# Side chains at a minibinder interface with an OB-fold lipoprotein

A tyrosine on a β-strand marked this site on an OB-fold putative lipoprotein from Xanthomonadaceae. The site also included a hydrophobic patch and several charged loops.

Target sequence: MSPISTLLILAAAAHAQPPLAVDSTVLLAAYTRDADAADRRYMGQRLRVTGVVAEEPALYRRSPLLALEGTGIHDRPVAVLDPARKEELAGLRTGQQVTLDCLGNGHVSSTPMLKNCTLVHTAP

Starting minibinder, 76 residues: MREDLSEFEYAGLVFYVYEEGDTYYAEGRDEDDLDKIIYTLSLEKGSKKAKPVSVEDEEIFKRTKSIASAILAFAN

Here is the predicted structure of the unmutated complex.
Amino acid sequence: MSPISTLLILAAAAHAQPPLAVDSTVLLAAYTRDADAADRRYMGQRLRVTGVVAEEPALYRRSPLLALEGTGIHDRPVAVLDPARKEELAGLRTGQQVTLDCLGNGHVSSTPMLKNCTLVHTAP
Amino acid sequence: MREDLSEFEYAGLVFYVYEEGDTYYAEGRDEDDLDKIIYTLSLEKGSKKAKPVSVEDEEIFKRTKSIASAILAFAN
Repeated sequence: MSPISTLLILAAAAHAQPPLAVDSTVLLAAYTRDADAADRRYMGQRLRVTGVVAEEPALYRRSPLLALEGTGIHDRPVAVLDPARKEELAGLRTGQQVTLDCLGNGHVSSTPMLKNCTLVHTAP
Repeated sequence: MREDLSEFEYAGLVFYVYEEGDTYYAEGRDEDDLDKIIYTLSLEKGSKKAKPVSVEDEEIFKRTKSIASAILAFAN
């Protein structure tokens, strides 16, 4: 039996885990309560984030940035999308629900950050 | 001496992102009047706490600060 097969099984198991589903409001609440604890749970994890677009997308250094609603007018999670997919977000509007696949990317103050996001689903 | 890093338009503001000393700044100005600073948000290098330096319009600041914070994280 090849040791290479054993290594592949371990690597595949690590990559096979489904993304953690989380609502943007739950994500914000976690970071507001204890940002360091939230980072231990979410940073570097594959996340499937569902939320409502809080502001029309912005373009920074060719990357679309999307603020999702949190709770009220406080900090909102910010998702940075894959630059190759910026045209998929051209029509997003405030109030529209989206589902994104992202990597957790820590925080600034209480603001959760997400990176490498791709659009999975939009709802009217 | 201030070192300019980038410019960014968002929600009716133009942000000028720059570095001065050990601190990054995102300075948001009115897109229709670039002489008018609406607010400036700062982030010390290595810090995870962004701090407002000046705020001329609290409603605009609250509405846009999450994006400004993310921009500062990109610089950091």

All structures and effects on binding were computed predictions, not measurements. Each variant was made from the running best and compared with it.

## The first strand and the middle of the helix

The first variant combined Ser6Asp and Val55Pro. Binder Ser6, on the first strand, had leaned on target Tyr60 and hydrogen-bonded to it, while binder loop residue Val55 had no consistent partner. Predicted binding was far weaker, and the binder could not be placed reliably. The new charge or the rigid proline might have been responsible.

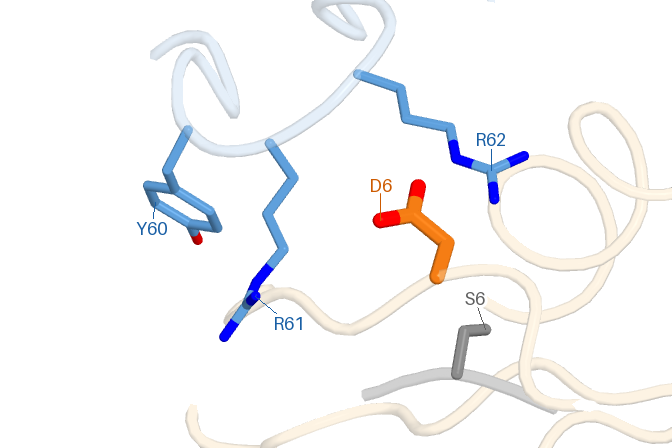
Ser6Asp near target Tyr60 and Arg61, with the old side chain gray, the new one orange and target residues blue. In every panel, a dashed line is a polar contact in that particular model; the text counts only contacts that most of the models share.

Ser66Asn changed a binder helix residue that rested against target Arg76 and hydrogen-bonded to its backbone. The swap was predicted to be deleterious. Asparagine kept those contacts and added target Thr111, but binder Arg63 lost its hydrogen bond to target Arg76, and binder Lys65 its salt bridge to target Asp75. Fitting the amide may have cost more than it returned.

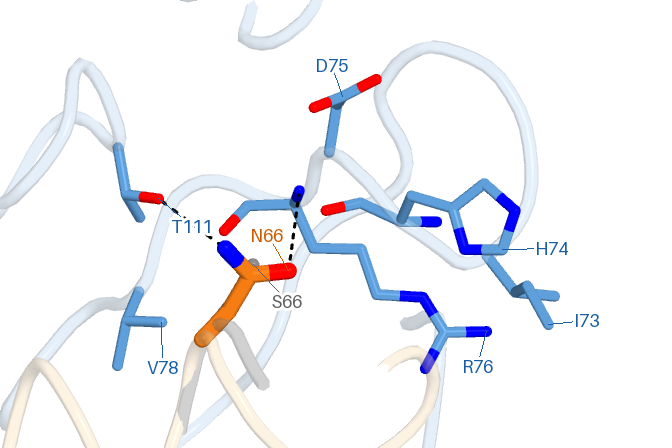
Ser66Asn with target Asp75, Arg76 and Thr111.

Ser66Tyr replaced the same serine beside target Arg76. Predicted binding was stronger, and this became the running best. Tyrosine hydrogen-bonded to Arg76 and also lay against target Ala67, Asp75 and Val78. The same two neighbouring bonds disappeared, but the ring's broader packing probably compensated.

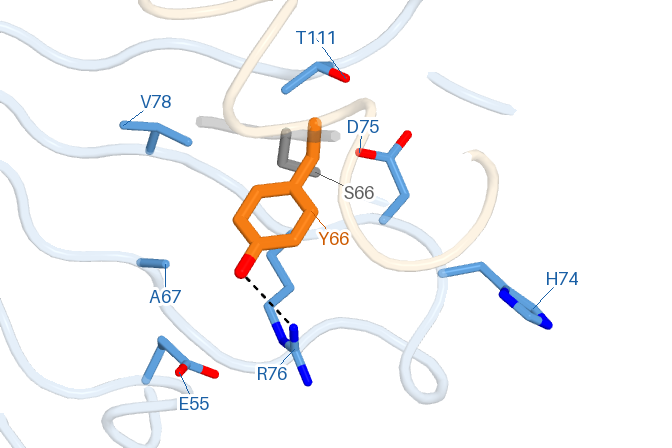
Ser66Tyr with target Ala67, Asp75, Arg76 and Val78.

## Around target His74 and Val108

Lys62Tyr altered a binder helix residue that only grazed target His74. It was predicted to be neutral and was not kept. Tyrosine made equally little contact, which likely explained the indifference.

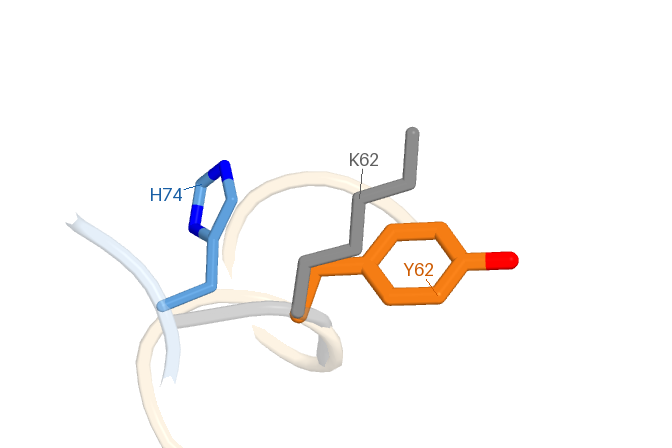
Lys62Tyr beside target His74.

Lys65Leu removed another helix lysine, which by then merely brushed target His74. Predicted binding was about the same, so the lysine stayed. Leucine found no lasting partner, suggesting that little had been at stake.

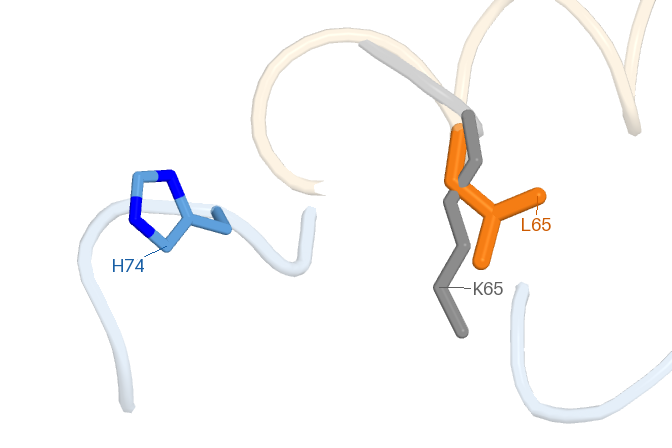
Lys65Leu beside target His74.

Leu5Arg and Leu43Ser came together. Binder Leu5, on the first strand, had skimmed target Arg61, and Leu43, on the fourth, had rested on target Val108. The pair weakened predicted binding. Neither new residue held a contact, and binder Ala50 lost its backbone hydrogen bond to target Ser109. Lost hydrophobic packing and repulsion between arginines were both plausible causes.

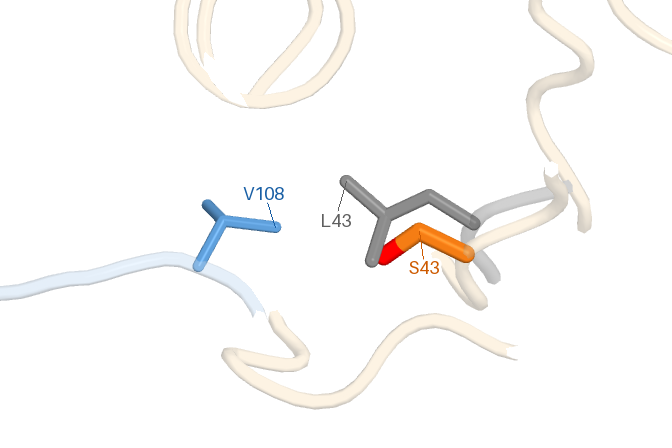
Leu43Ser beside target Val108.

## Target Tyr60 and the hydrophobic patch

Tyr66Ser was paired with Ile71Ala in the binder helix. The tyrosine had covered target Ala67, Asp75, Arg76 and Val78, and the isoleucine had met target Tyr60. The combination was predicted to be beneficial and became the running best. Binder Ser66 resumed its original contacts, while Ala71 touched target Tyr60 and added a backbone hydrogen bond to it. With serine restored, Ile71Ala alone accounted for the gain over the start, perhaps by letting the helix settle closer to the ring.

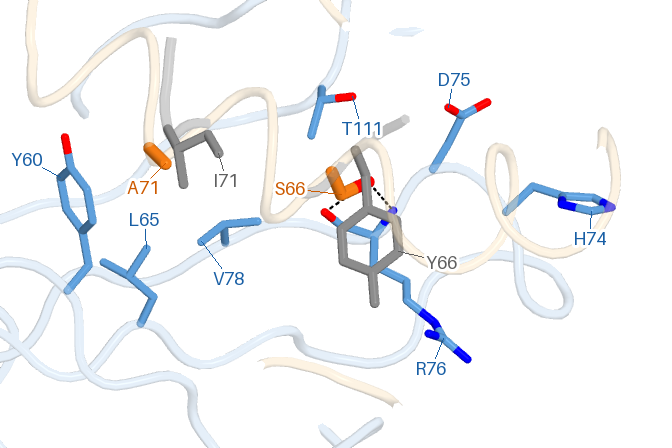
Tyr66Ser and Ile71Ala with target Tyr60, Leu65, Arg76 and Val78.

Phe8Trp enlarged a ring on the binder's first strand that lay against target Ala58 and Tyr60. Predicted binding fell sharply. Tryptophan retained only Tyr60, and binder Phe74 lost touch with target Arg61. The indole was probably too bulky for the space.

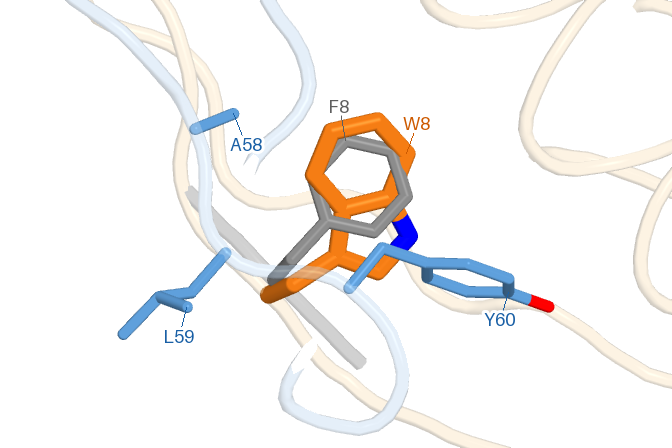
Phe8Trp with target Ala58, Leu59 and Tyr60.

Ile67Arg changed the binder helix residue seated on target Leu65, Ala67 and Val78. The swap was predicted to be strongly deleterious, and no dependable arrangement of the complex emerged. These nonpolar side chains presumably offered nothing to offset burying a charge.

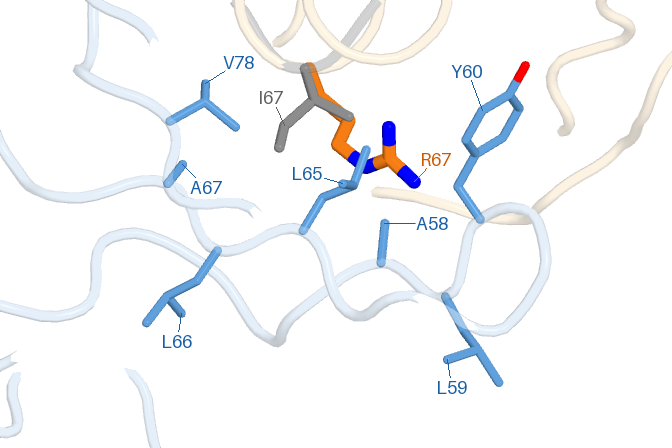
Ile67Arg, overlaid on the earlier design's pose, with target Leu65, Ala67 and Val78.

Ala11Gly removed the methyl group from a binder loop residue in marginal contact with target Glu55. Predicted binding was weaker. Glycine made no persistent contact, and Glu55 gained a hydrogen bond from binder Tyr10 but lost its salt bridge to binder Arg63. A more flexible loop may have unsettled this edge.

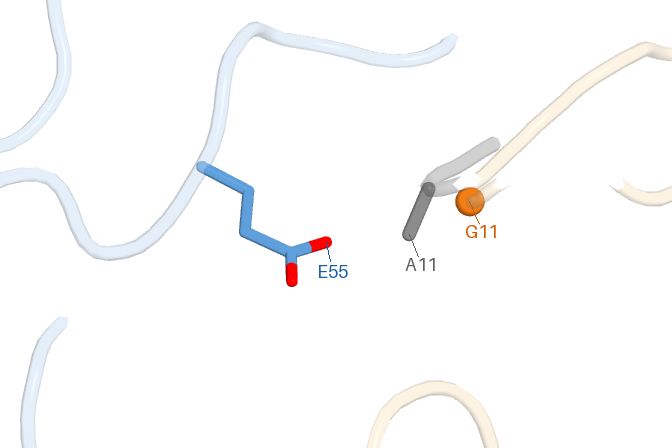
Ala11Gly beside target Glu55.

Ala71Leu lengthened the binder helix residue that touched target Tyr60 and bonded to it through the backbone. This variant had much weaker predicted binding. Leucine still met the ring, but the hydrogen bond vanished and binder Ile67 came away from target Leu65 and Ala67. Alanine had now outperformed both isoleucine and leucine, suggesting that bulk here hindered seating of the helix.

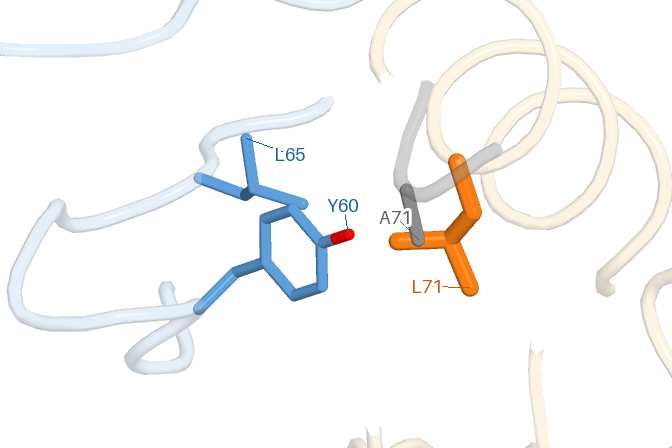
Ala71Leu with target Tyr60 and Leu65.

## The charged rim

Arg63His replaced a binder helix arginine that formed a salt bridge with target Glu55 and a backbone hydrogen bond to target Arg76, whose like charge lay close. The predicted effect was deleterious. Histidine kept the backbone bond and hydrogen-bonded to Glu55. Being mostly uncharged, it probably gave up more attraction than it relieved repulsion.

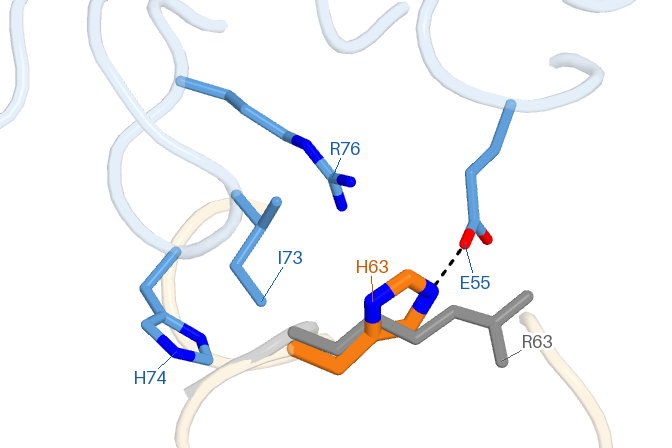
Arg63His with target Glu55 and Arg76.

Ala75Glu changed a residue near the end of the binder helix that scarcely reached target Tyr60 and Arg61. Predicted binding strengthened, and the swap was carried forward. Glutamate lay against Tyr60, hydrogen-bonded to it and formed a salt bridge with Arg61, which also gained a bond to the backbone of binder Leu5. These additions apparently outweighed the loss of binder Ala71's hydrogen bond.

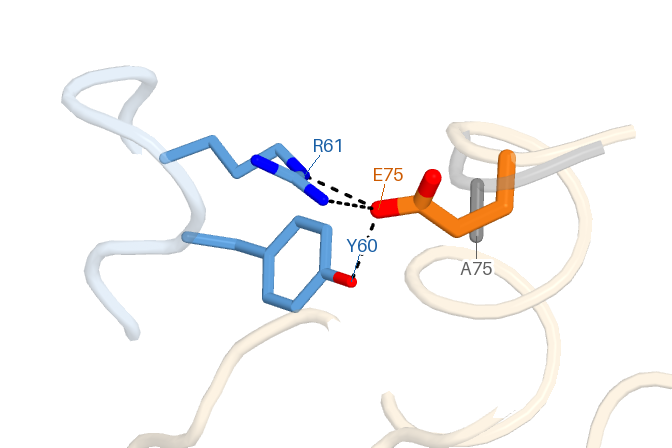
Ala75Glu with target Tyr60 and Arg61.

Lys48Arg altered a binder loop residue that paired with target Asp39, touched target His107 and shared a backbone hydrogen bond with target Ser109. The swap was predicted to be neutral and was left out. Arginine reproduced every contact, so either positive side chain seemed adequate.

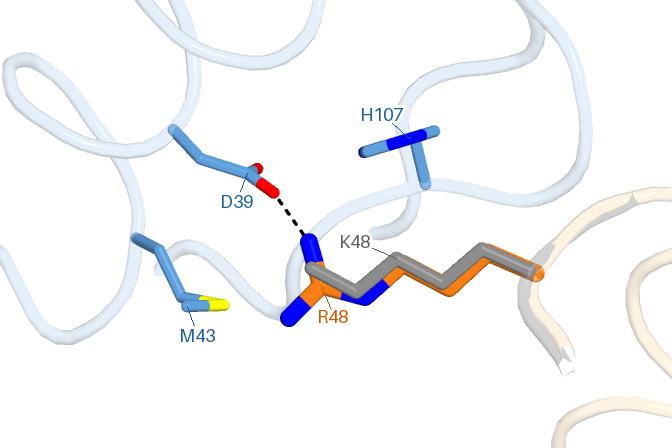
Lys48Arg with target Asp39 and His107.

## The binder's aromatic contacts

Leu43Glu and Phe74Arg were made together. Binder Leu43 had contacted target Val108, while Phe74, on the binder helix, had spanned target Tyr60, Arg61, Ser63 and Val80. Predicted binding was far weaker, and the binder's placement became uncertain. A charge against Val108 or repulsion from Arg61 could have contributed, but neither swap was tested alone.

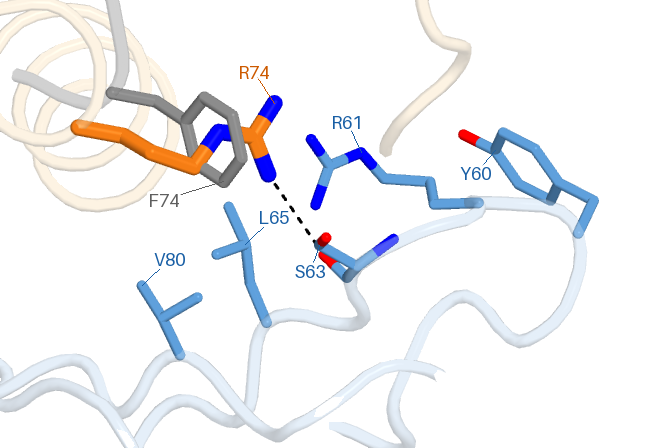
Phe74Arg with target Tyr60, Arg61, Ser63 and Val80.

Tyr10Arg replaced a ring on the binder's first strand that rested on target Glu55 and Ala58. It was predicted to be highly deleterious. Arginine formed a salt bridge with Glu55 and hydrogen bonds to the target backbone from Glu55 to Pro57, gains that did not explain the result. The cost may have arisen nearby, where binder Arg63 lost its own bridge to Glu55 and binder Phe8 left Ala58.

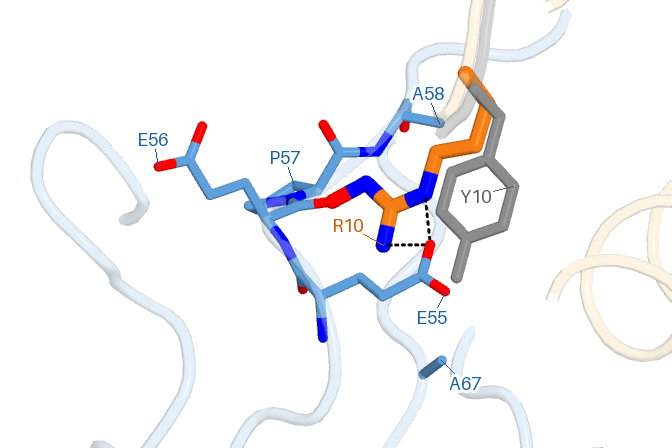
Tyr10Arg with target Glu55, Glu56, Pro57 and Ala58.

Phe74Asp shortened the binder helix side chain spanning target Tyr60, Arg61, Ser63 and Val80. Predicted binding hardly changed, and phenylalanine was retained. Aspartate touched only Tyr60, so the contacts left this tolerance unexplained.

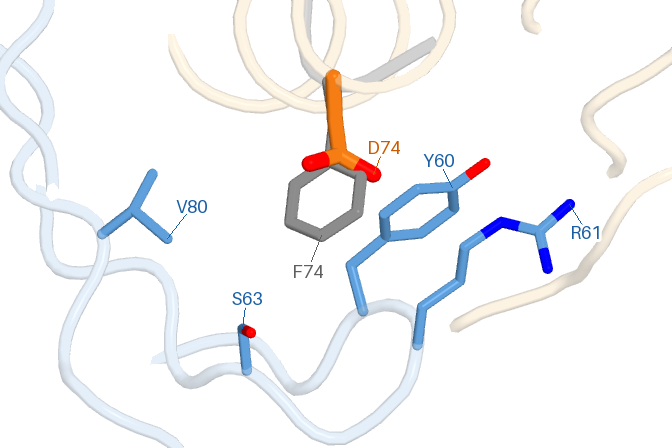
Phe74Asp with target Tyr60, Arg61, Ser63 and Val80.

## The whole interface

The best design overall carried Ile71Ala and Ala75Glu. Its predicted binding was far stronger than that of the start, and its interface was modelled with confidence.

Final sequence: MREDLSEFEYAGLVFYVYEEGDTYYAEGRDEDDLDKIIYTLSLEKGSKKAKPVSVEDEEIFKRTKSIASAALAFEN

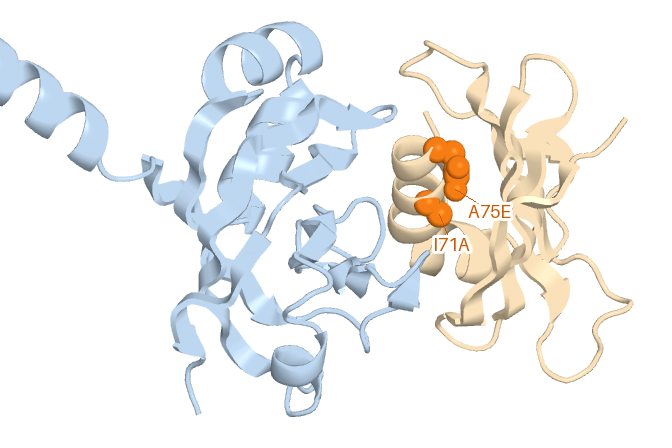
The final complex, with the target pale blue, the binder pale orange and side chains differing from the start as orange spheres.

The predictions favored a binder helix with hydrophobic Ile67 on the target's Leu65, Ala67 and Val78. Around target Tyr60, they preferred a small residue at binder position 71, phenylalanine over tryptophan at 8, and a glutamate at 75 that also reached target Arg61. Near target Glu55, they favored binder Tyr10, Ala11 and a positive Arg63. Keeping binder Leu43 against target Val108 looked prudent, though that evidence came only from paired swaps.

Binder position 66 preferred tyrosine to serine, and serine to asparagine, but tyrosine was never combined with Ala71. Binder positions 48, 62, 65 and 74 tolerated the single swaps tried. The changes to avoid in the binder, as predicted, were a charge at 67, extra bulk at 8 or 71, arginine at 10, glycine at 11 and loss of the salt bridge at 63.